Interviewer: What is the target?

Designer: A thioredoxin-dependent peroxiredoxin from Planctomycetota, or possibly one domain of it, from a family of enzymes that reduce peroxides.

Interviewer: The target sequence is: MIEPGEKAPAFSLKDQNGRLRRLSEFRGQLVVIYFYPEDDTPLCTTQACQFRDVTPELKKLGAVVLGISPQGVESKKAFAEKFELPFPVLADEKMTEKGPAVSVAYGAWGEKNMYGKIVRSMLRTTYLIGADGKVVRRWDRVKTPGHGEKVLGAVKAARD

The starting binder, a helical miniprotein of 67 residues, is: DEEDEEELKEEQLDVIDDMYYLFRVMSKKEQIKELKGLEKDLKKNPNKKEIKKSLKKLFDEFEKANQ

Computed backbone of the complex, before any changes:
């Protein structure tokens, strides 16, 4: 996991349009990165729609949203089109022995208790990254009710 | 109460979301075992309708993947 005050790991991932997106292209802006397990599933859709709904306010505050999950560009394209997502959803599709490369680097991939069974999968994690590329805040084990508004509130506070 | 039901629903849907990834690395026998376990928990679940809908969507995606 990356702690507040630490430099966020770099990445270069394709978005839903097949275009490479890099963390460094967002220097000077606040960056919200949220890690989710699977495109077009119930909670992942809820999470994406919450961020869609607050995107206009986030843009006014100089903030961008990036969604990251292991599925490839075609899945991202279908997901973004189906729910009219106005922000990049990025394909972390390079699998290492520890898991998806960028998700592992951010500590968003690891062991999870699933009704008494230990599995390795995506840990719902949201980062707020400052204009300087350092982590401002992290939300671990994210629950979807109200999450978009919590993140919007944190962006407002970081602008002060 | 309503907050407890919402938290239970969140936990159940989170498991279902993870199953999409896990099913890709499971055998068919293992997939059926996990689906039966999830369905067993639905009998007296206050969120039964929404969870059943989500399980059906998962099952349909699994069937497409096997064609």
């Amino acid at each position: 996991m990356i702690e507040p005050g630490e430099k966020a790991p770099a990445f270069s991932l394709k978005d839903q349009n097949g275009r490479l997106r890099r963390l460094s292209e967002f220097r000077g802006q606040l960056v919200v990165i949220y890690f989710y397990p699977e495109d077009d599933t119930p909670l992942c859709t809820t999470q994406a729609c919450q961020f869609r709904d607050v995107t206009p306010e986030l843009k006014k505050l100089g903030a961008v949203v990036l969604g990251i999950s292991p599925q490839g560009v075609e899945s991202k394209k279908a997901f973004a089109e189906k729910f009219e997502l106005p922000f990049p959803v990025l394909a972390d599709e390079k699998m290492t022995e520890k898991g998806p490369a960028v998700s592992v680097a951010y500590g968003a991939w690891g062991e999870k208790n699933m009704y008494g069974k230990i599995v390795r999968s995506m840990l719902r994690t949201t980062y707020l990254i400052g204009a300087d590329g350092k982590v401002v805040r992290r939300w671990d084990r994210v629950k979807t009710p109200g999450h978009g508004e919590k993140v919007l509130g944190a962006v407002k506070a970081a602008r002060d | 109460d309503e907050e407890d039901e919402e938290e239970l629903k969140e936990e159940q849907l989170d498991v279902i979301d993870d199953m999409y990834y896990l099913f890709r690395v499971m055998s068919k026998k293992e997939q059926i075992k996990e689906l039966k376990g999830l369905e067993k928990d639905l009998k007296k679940n206050p969120n039964k309708k929404e969870i059943k809908k989500s399980l059906k969507k998962l099952f349909d995606e699994f069937e497409k993947a096997n064609q």

What does the site look like?

Designer: One side is a loop and helix running from target Glu38 to Cys44, with Arg124, Lys143 and Thr144 nearby. The other is a stretch of strand and loop from Trp109 to Ser121. The binder lays its first helix across both. All structures and binding effects here are computed, not measured.

Interviewer: The starting binder is our first reference. Its Tyr20 rests against target Glu38 and Thr41. True or false: p.Tyr20Asn is predicted to outperform it.

Designer: False, it is predicted to underperform, and no reliable bound structure emerges. Asparagine is probably too small to cover the surface the ring covers.

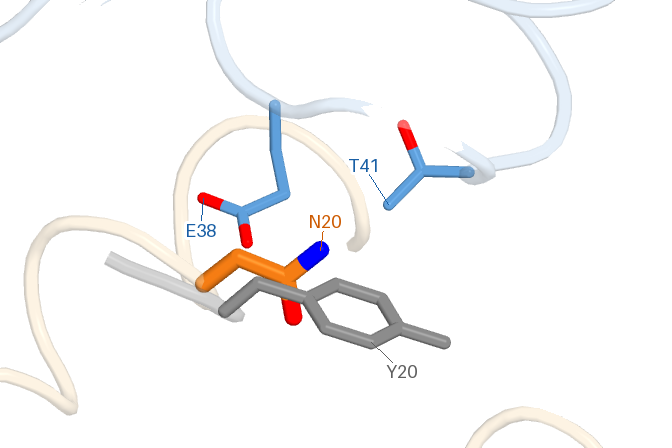
The p.Tyr20Asn site with target Glu38 and Thr41; close-ups show old side chains in gray, new ones in orange and target residues in blue. In every panel, a dashed line is a polar contact in that particular model; the description keeps to bonds found in a majority of the models.

Interviewer: Binder Asp17 hydrogen-bonds to target Thr41 and the backbone of Leu43 and Cys44, and forms a salt bridge with Arg124. Is binding expected to be better or worse after p.Asp17Arg?

Designer: Worse, apparently, with no dependable pose. Backbone NH groups at the start of a helix welcome a carboxylate. Arginine cannot accept their hydrogen bonds and would likely repel target Arg124.

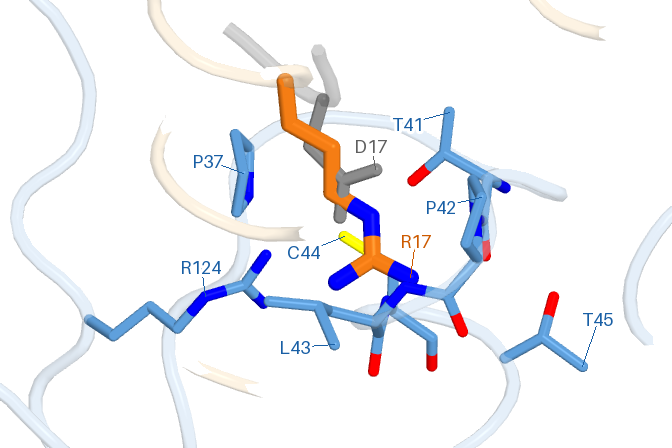
The p.Asp17Arg variant laid onto the earlier pose, with target Thr41, Leu43, Cys44 and Arg124.

Interviewer: Binder Glu10 hydrogen-bonds to target Thr144 and touches Leu43 and Lys143. Binder Tyr21 lies on target Trp109, and binder Arg24 pairs with target Glu38. Does p.Glu10Ser/p.Tyr21Asn/p.Arg24Glu bring stronger predicted binding?

Designer: No, predicted binding weakens and the pose is uncertain. Shorter reach, a lost ring and a reversed charge could each contribute.

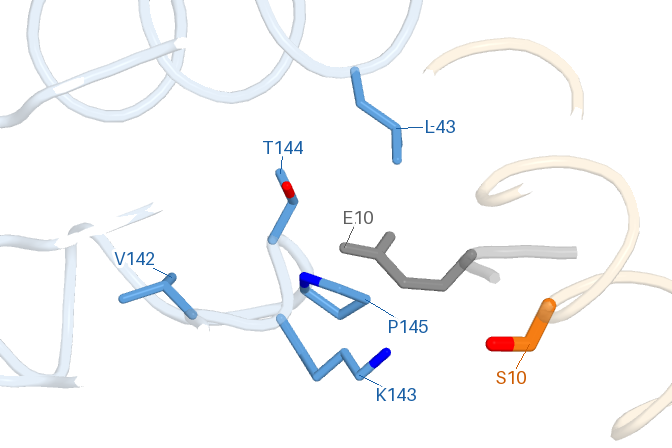
The p.Glu10Ser site with target Leu43, Lys143 and Thr144.

Interviewer: On the binder's second helix, Glu34 forms a salt bridge with target Lys117. Is p.Glu34Ile predicted to strengthen or weaken binding?

Designer: To strengthen it greatly, and this becomes the reference. Isoleucine nestles against target Met114 and Lys117. Binder Asp18 gains contacts with target Met114 and Ser121, and binder Tyr21 with Ser121, though binder Met19 leaves Met114. Nonpolar contact with methionine and the lysine's carbon chain seems worth more than an exposed charge pair.

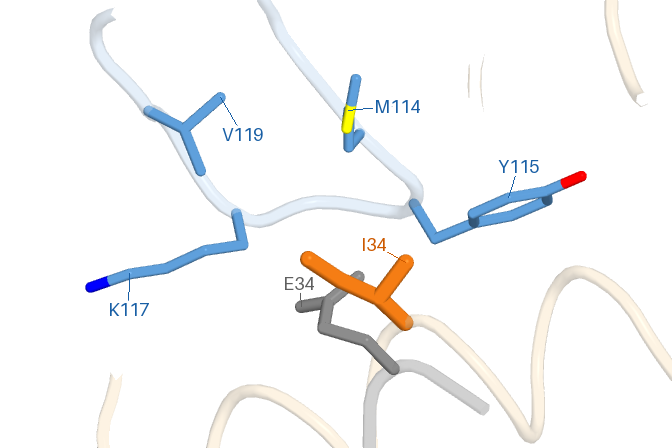
The p.Glu34Ile site, with the old binder laid onto the new pose, beside target Met114, Tyr115, Lys117 and Val119.

Interviewer: Binder Glu5 has no lasting target contact, Tyr20 sits on target Glu38 and Thr41, and binder Lys33 grazes target Tyr115 and Gly116. Does p.Glu5Leu/p.Tyr20Ala/p.Lys33Arg improve predicted binding?

Designer: No, it makes it worse. Arg33 hydrogen-bonds to the backbone of target Tyr115 and touches Gly116, while Leu5 stays clear. Ala20 keeps target Glu38 but loses Thr41, and binder Glu30 and Ile34 lose interactions with target Lys117. The missing ring is a plausible cause, though not an isolated one.

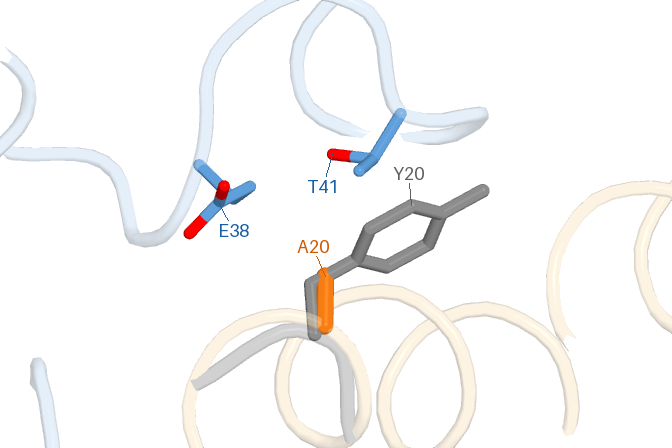
The p.Tyr20Ala site with target Glu38 and Thr41.

Interviewer: Binder Asp17 has its hydrogen-bond network, Tyr21 touches target Trp109 and Ser121, and binder Leu38 touches target Tyr115. True or false: p.Asp17Leu/p.Tyr21Arg/p.Leu38Phe is predicted to beat the reference.

Designer: False, it falls far short and has no convincing pose. Leucine cannot supply aspartate's hydrogen bonds or charge, although the other two mutations may share the blame.

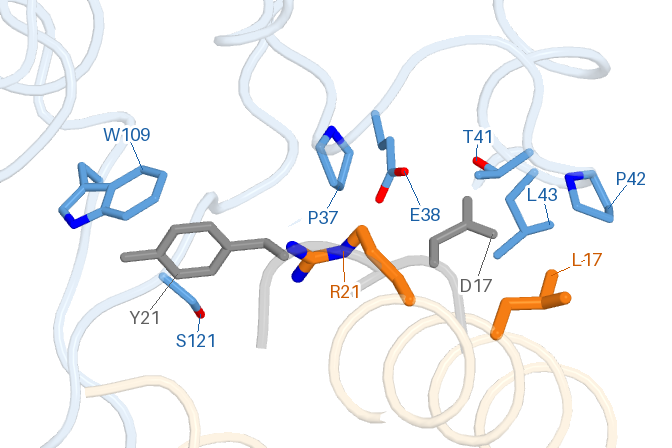
The p.Asp17Leu and p.Tyr21Arg sites with target Thr41, Leu43, Trp109 and Ser121.

Interviewer: Binder Glu10 bonds to target Thr144, binder Asp14 touches target Leu43 and pairs with Arg124, and binder Leu22 lies on target Met114 and Val119. Better or worse predicted binding after p.Glu10Met/p.Asp14Lys/p.Leu22Ile?

Designer: Much worse, and the binder cannot be placed with confidence. Two acids vanish from a basic patch and a lysine arrives, which probably turns attraction into repulsion. Isoleucine's part is unclear.

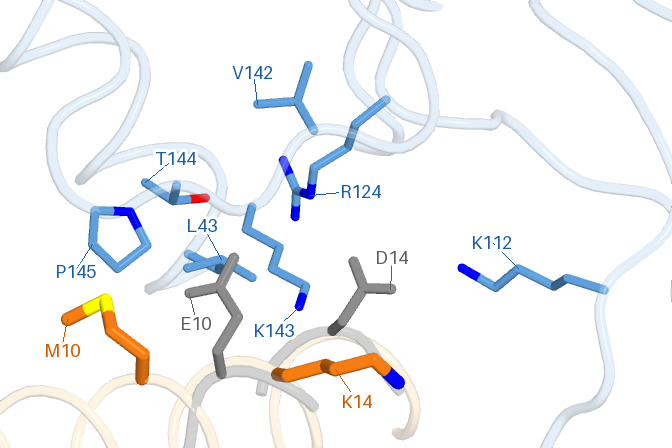
The p.Glu10Met and p.Asp14Lys sites with target Leu43, Lys112, Arg124, Lys143 and Thr144.

Interviewer: Binder Asp14, Arg24 and Glu30 form salt bridges with target Arg124, Glu38 and Lys117, respectively. Does p.Asp14Tyr/p.Arg24Leu/p.Glu30Asn give stronger modelled binding?

Designer: No, modelled binding weakens sharply, again without a trustworthy pose. All the replacements are neutral, so lost charge pairing is a likely reason, but no single pair can be singled out.

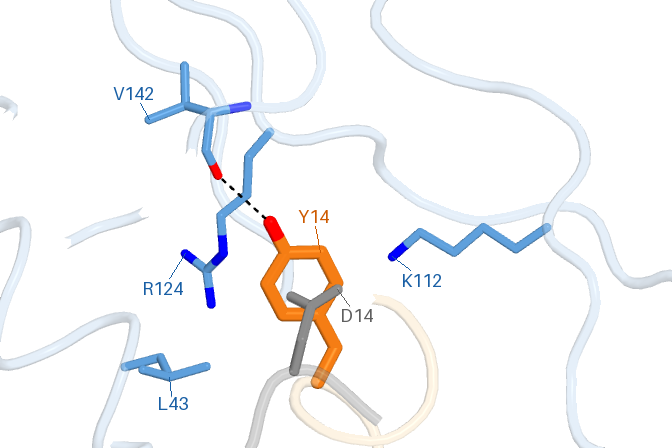
The p.Asp14Tyr site with target Leu43, Lys112 and Arg124.

Interviewer: Binder Gln12 brushes target Tyr115, binder Asp14 meets target Leu43 and Arg124, and binder Met19 now has no stable partner. Is p.Gln12Phe/p.Asp14Glu/p.Met19Ala predicted to strengthen or weaken binding?

Designer: To strengthen it considerably, so all three carry forward. Glu14 keeps target Leu43 and bridges both Lys112 and Arg124, while Phe12 and Ala19 make no lasting contact. Binder Glu6, Ile16 and Leu22 pick up target Pro145, Pro42 and Ser121, respectively, as some other contacts fade. The longer acid may span the basic residues more easily, and both glutamate and alanine suit helices, but the credit belongs to the set.

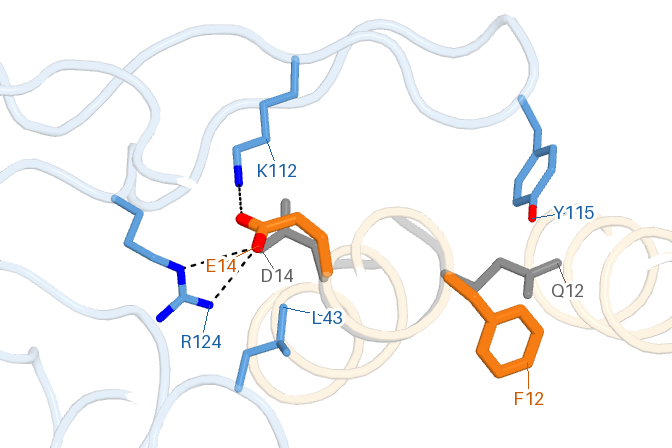
The p.Asp14Glu and p.Gln12Phe sites with target Leu43, Lys112, Tyr115 and Arg124.

Interviewer: Binder Val15 touches target Met114, the backbone of binder Gly37 hydrogen-bonds to target Tyr115, and binder Asn47 sits in a loop, out of contact. Does p.Val15Thr/p.Gly37Asn/p.Asn47Gln improve predicted binding?

Designer: No, it makes it far worse. Thr15 still touches target Met114, but binder Asp18 no longer does, and Gln47 remains clear. Asn37 leans on target Tyr115 without the backbone hydrogen bond. Perhaps a side chain crowds the tyrosine where glycine leaves room, and threonine suits methionine less than valine does.

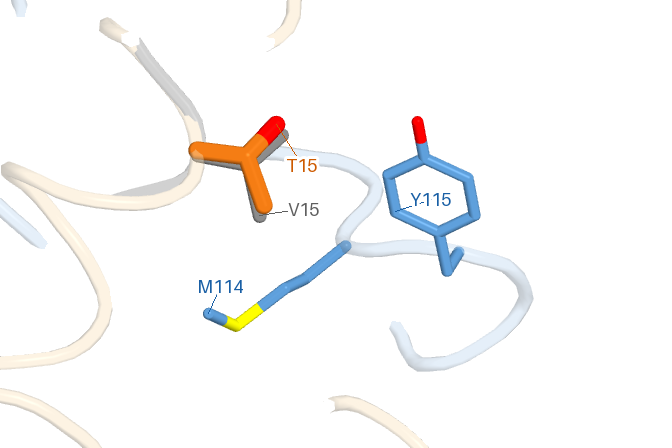
The p.Val15Thr site with target Met114 and Tyr115.

Interviewer: Binder Val15 rests on target Met114, binder Asp17 engages target Thr41, Leu43, Cys44 and Arg124, and binder Glu30 pairs with target Lys117. True or false: p.Val15Tyr/p.Asp17Ser/p.Glu30Asp should outperform the reference in the prediction.

Designer: False, by a wide margin, and no firm pose appears. Like arginine and leucine, serine lacks the carboxylate that position 17 seems to need. A bulky Tyr15 or shorter Asp30 could add to the loss.

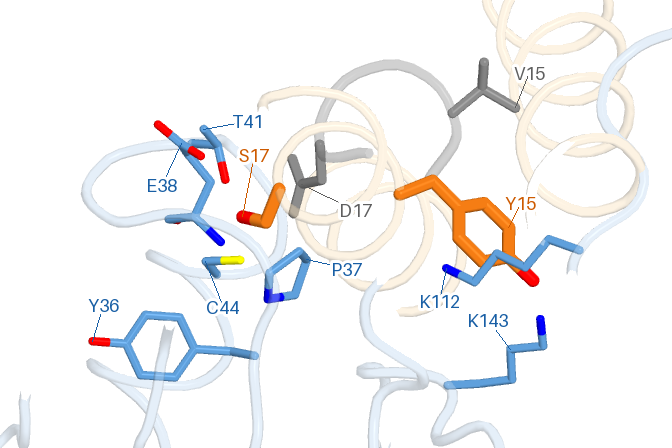
The p.Asp17Ser and p.Val15Tyr sites, with the variant laid onto the earlier pose, near target Thr41, Cys44 and Lys112.

Interviewer: Binder Ala19 has no stable partner, Tyr20 covers target Glu38 and Thr41, and binder Leu22 touches target Met114, Val119 and Ser121. Is binding expected to be better or worse after p.Ala19Val/p.Tyr20Phe/p.Leu22Val?

Designer: Much worse. Phe20 keeps both contacts and Val19 makes none. Binder Val22 and Tyr21 lose target Ser121, though binder Asp18 gains a hydrogen bond to it. Such small shifts hardly explain the drop. Valines may destabilize the helix, or the tyrosine hydroxyl may matter.

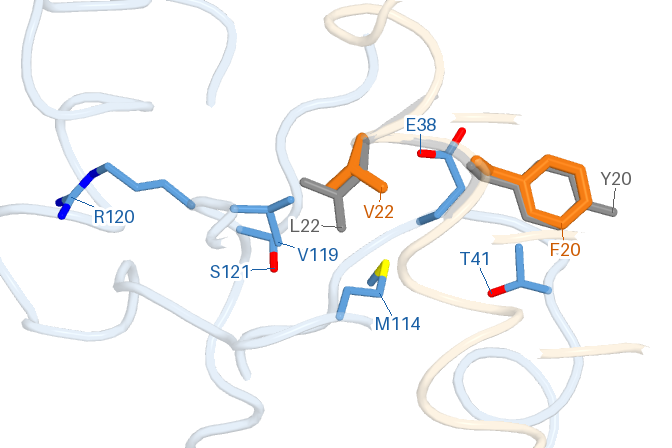
The p.Leu22Val and p.Tyr20Phe sites with target Glu38, Thr41, Met114, Val119 and Ser121.

Interviewer: Lys52, on the binder's third helix, makes no lasting target contact. Does p.Lys52Arg bring stronger predicted binding?

Designer: No, it roughly matches the reference, which stays as it is. Arginine keeps the charge and also remains off the interface, so presumably little changes for the target.

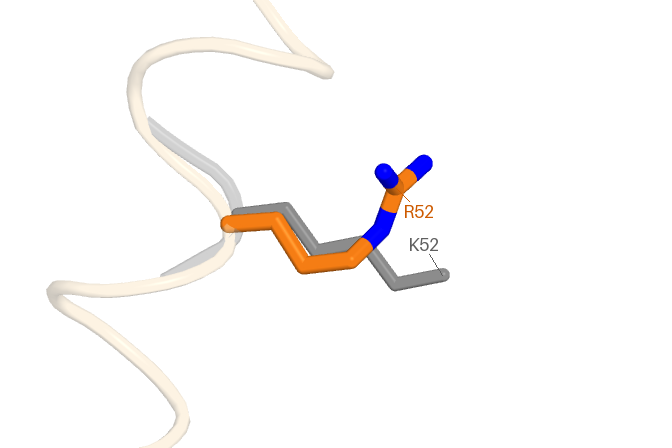
The p.Lys52Arg site, with no target residue close enough to be drawn.

Interviewer: Binder Leu13 sits against target Pro42 and Leu43. Is p.Leu13Arg predicted to strengthen or weaken binding?

Designer: To weaken it severely, leaving the pose in doubt. Proline and leucine form a greasy patch that offers nothing to offset burying a charge, which probably explains the loss.

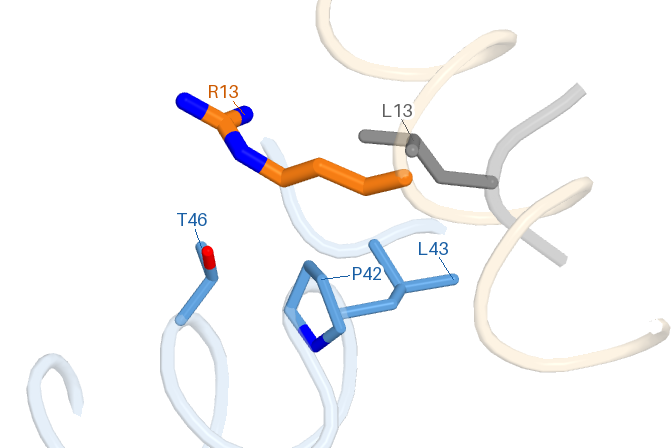
The p.Leu13Arg site with target Pro42, Leu43 and Thr46.

Interviewer: Binder Asp4 and Lys28 have no regular target contact, and binder Lys33 just skims target Tyr115. Does p.Asp4Glu/p.Lys28Tyr/p.Lys33Arg improve predicted binding?

Designer: Yes, and it becomes the reference. Arg33 lies against target Tyr115 and hydrogen-bonds to its backbone, while Glu4 and Tyr28 stay out of contact. Binder Asp18, Leu22 and Ile34 lose touch with target Met114, Ser121 and Tyr115, respectively. Arginine's flat, hydrogen-donating tip may help, but it also appears in the weaker variant with Ala20 and is never tried alone.

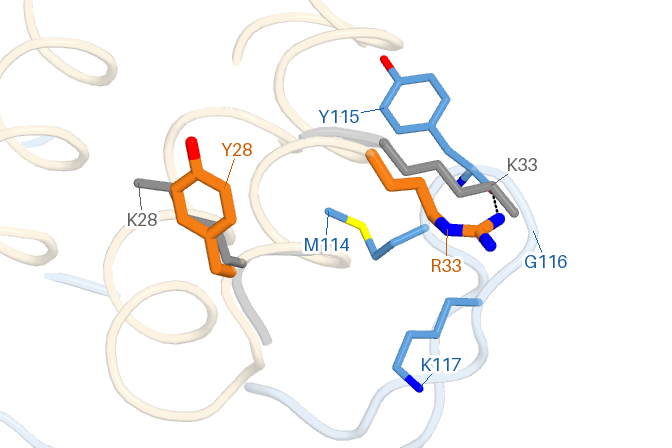
The p.Lys33Arg and p.Lys28Tyr sites with target Met114, Tyr115, Gly116 and Lys117.

Interviewer: Binder Leu22 now lies on target Met114 and Val119. True or false: p.Leu22Glu is predicted to outperform the reference.

Designer: False, it is predicted to underperform. Glutamate keeps both neighbors and adds a hydrogen bond to target Ser121. However, binder Glu14 trades target Arg124 for Lys143, and binder Val15 and Tyr21 lose target Met114 and Ser121, among other shifts. A charge probably fits this nonpolar spot poorly. Since variants with isoleucine or valine also fare worse, leucine's shape may count too.

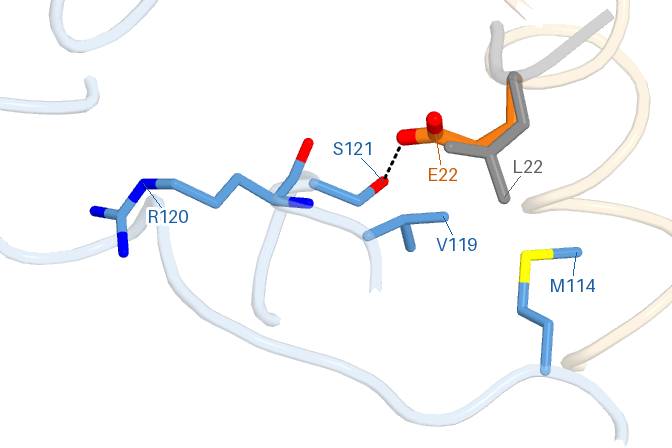
The p.Leu22Glu site with target Met114, Val119, Arg120 and Ser121.

Interviewer: Which design is best overall?

Designer: The one carrying p.Asp4Glu/p.Gln12Phe/p.Asp14Glu/p.Met19Ala/p.Lys28Tyr/p.Lys33Arg/p.Glu34Ile. It has a confidently modelled interface and is predicted to bind far better than the start.

Its sequence is: DEEEEEELKEEFLEVIDDAYYLFRVMSYKEQIRILKGLEKDLKKNPNKKEIKKSLKKLFDEFEKANQ

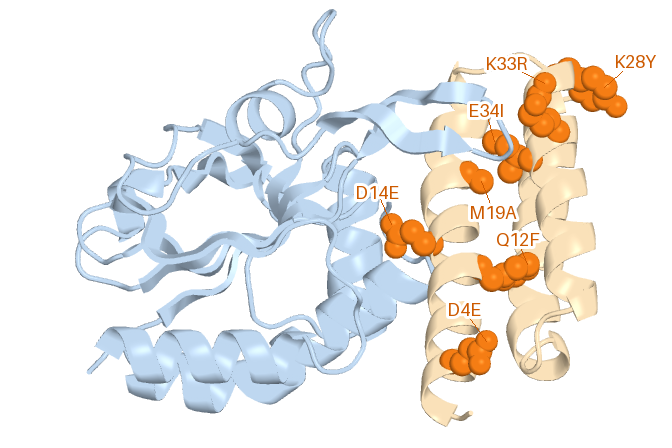
The whole final complex, with the target in pale blue, the binder in pale orange and side chains that differ from the start as orange spheres.

Interviewer: So what does this target want from a binder?

Designer: The predictions favor an acidic face on the first helix: Asp17 for target Thr41, the Leu43 and Cys44 backbone, and Arg124; Glu14 for target Lys112 and Arg124; and Glu10 for target Thr144. They favor nonpolar side chains alongside, with binder Leu13 on target Pro42 and Leu43, binder Leu22 on target Met114 and Val119, and binder Ile34 on Met114. Binder Tyr20 is best left covering target Glu38 and Thr41.

Support is less direct for binder Val15 on target Met114, Tyr21 on target Trp109, Arg24 opposite target Glu38, and Arg33 and Gly37 beside target Tyr115, because these change only in combinations. The predictions argue against removing the central acids, shrinking the tyrosines or pushing charges into the greasy patches, even for an extra hydrogen bond.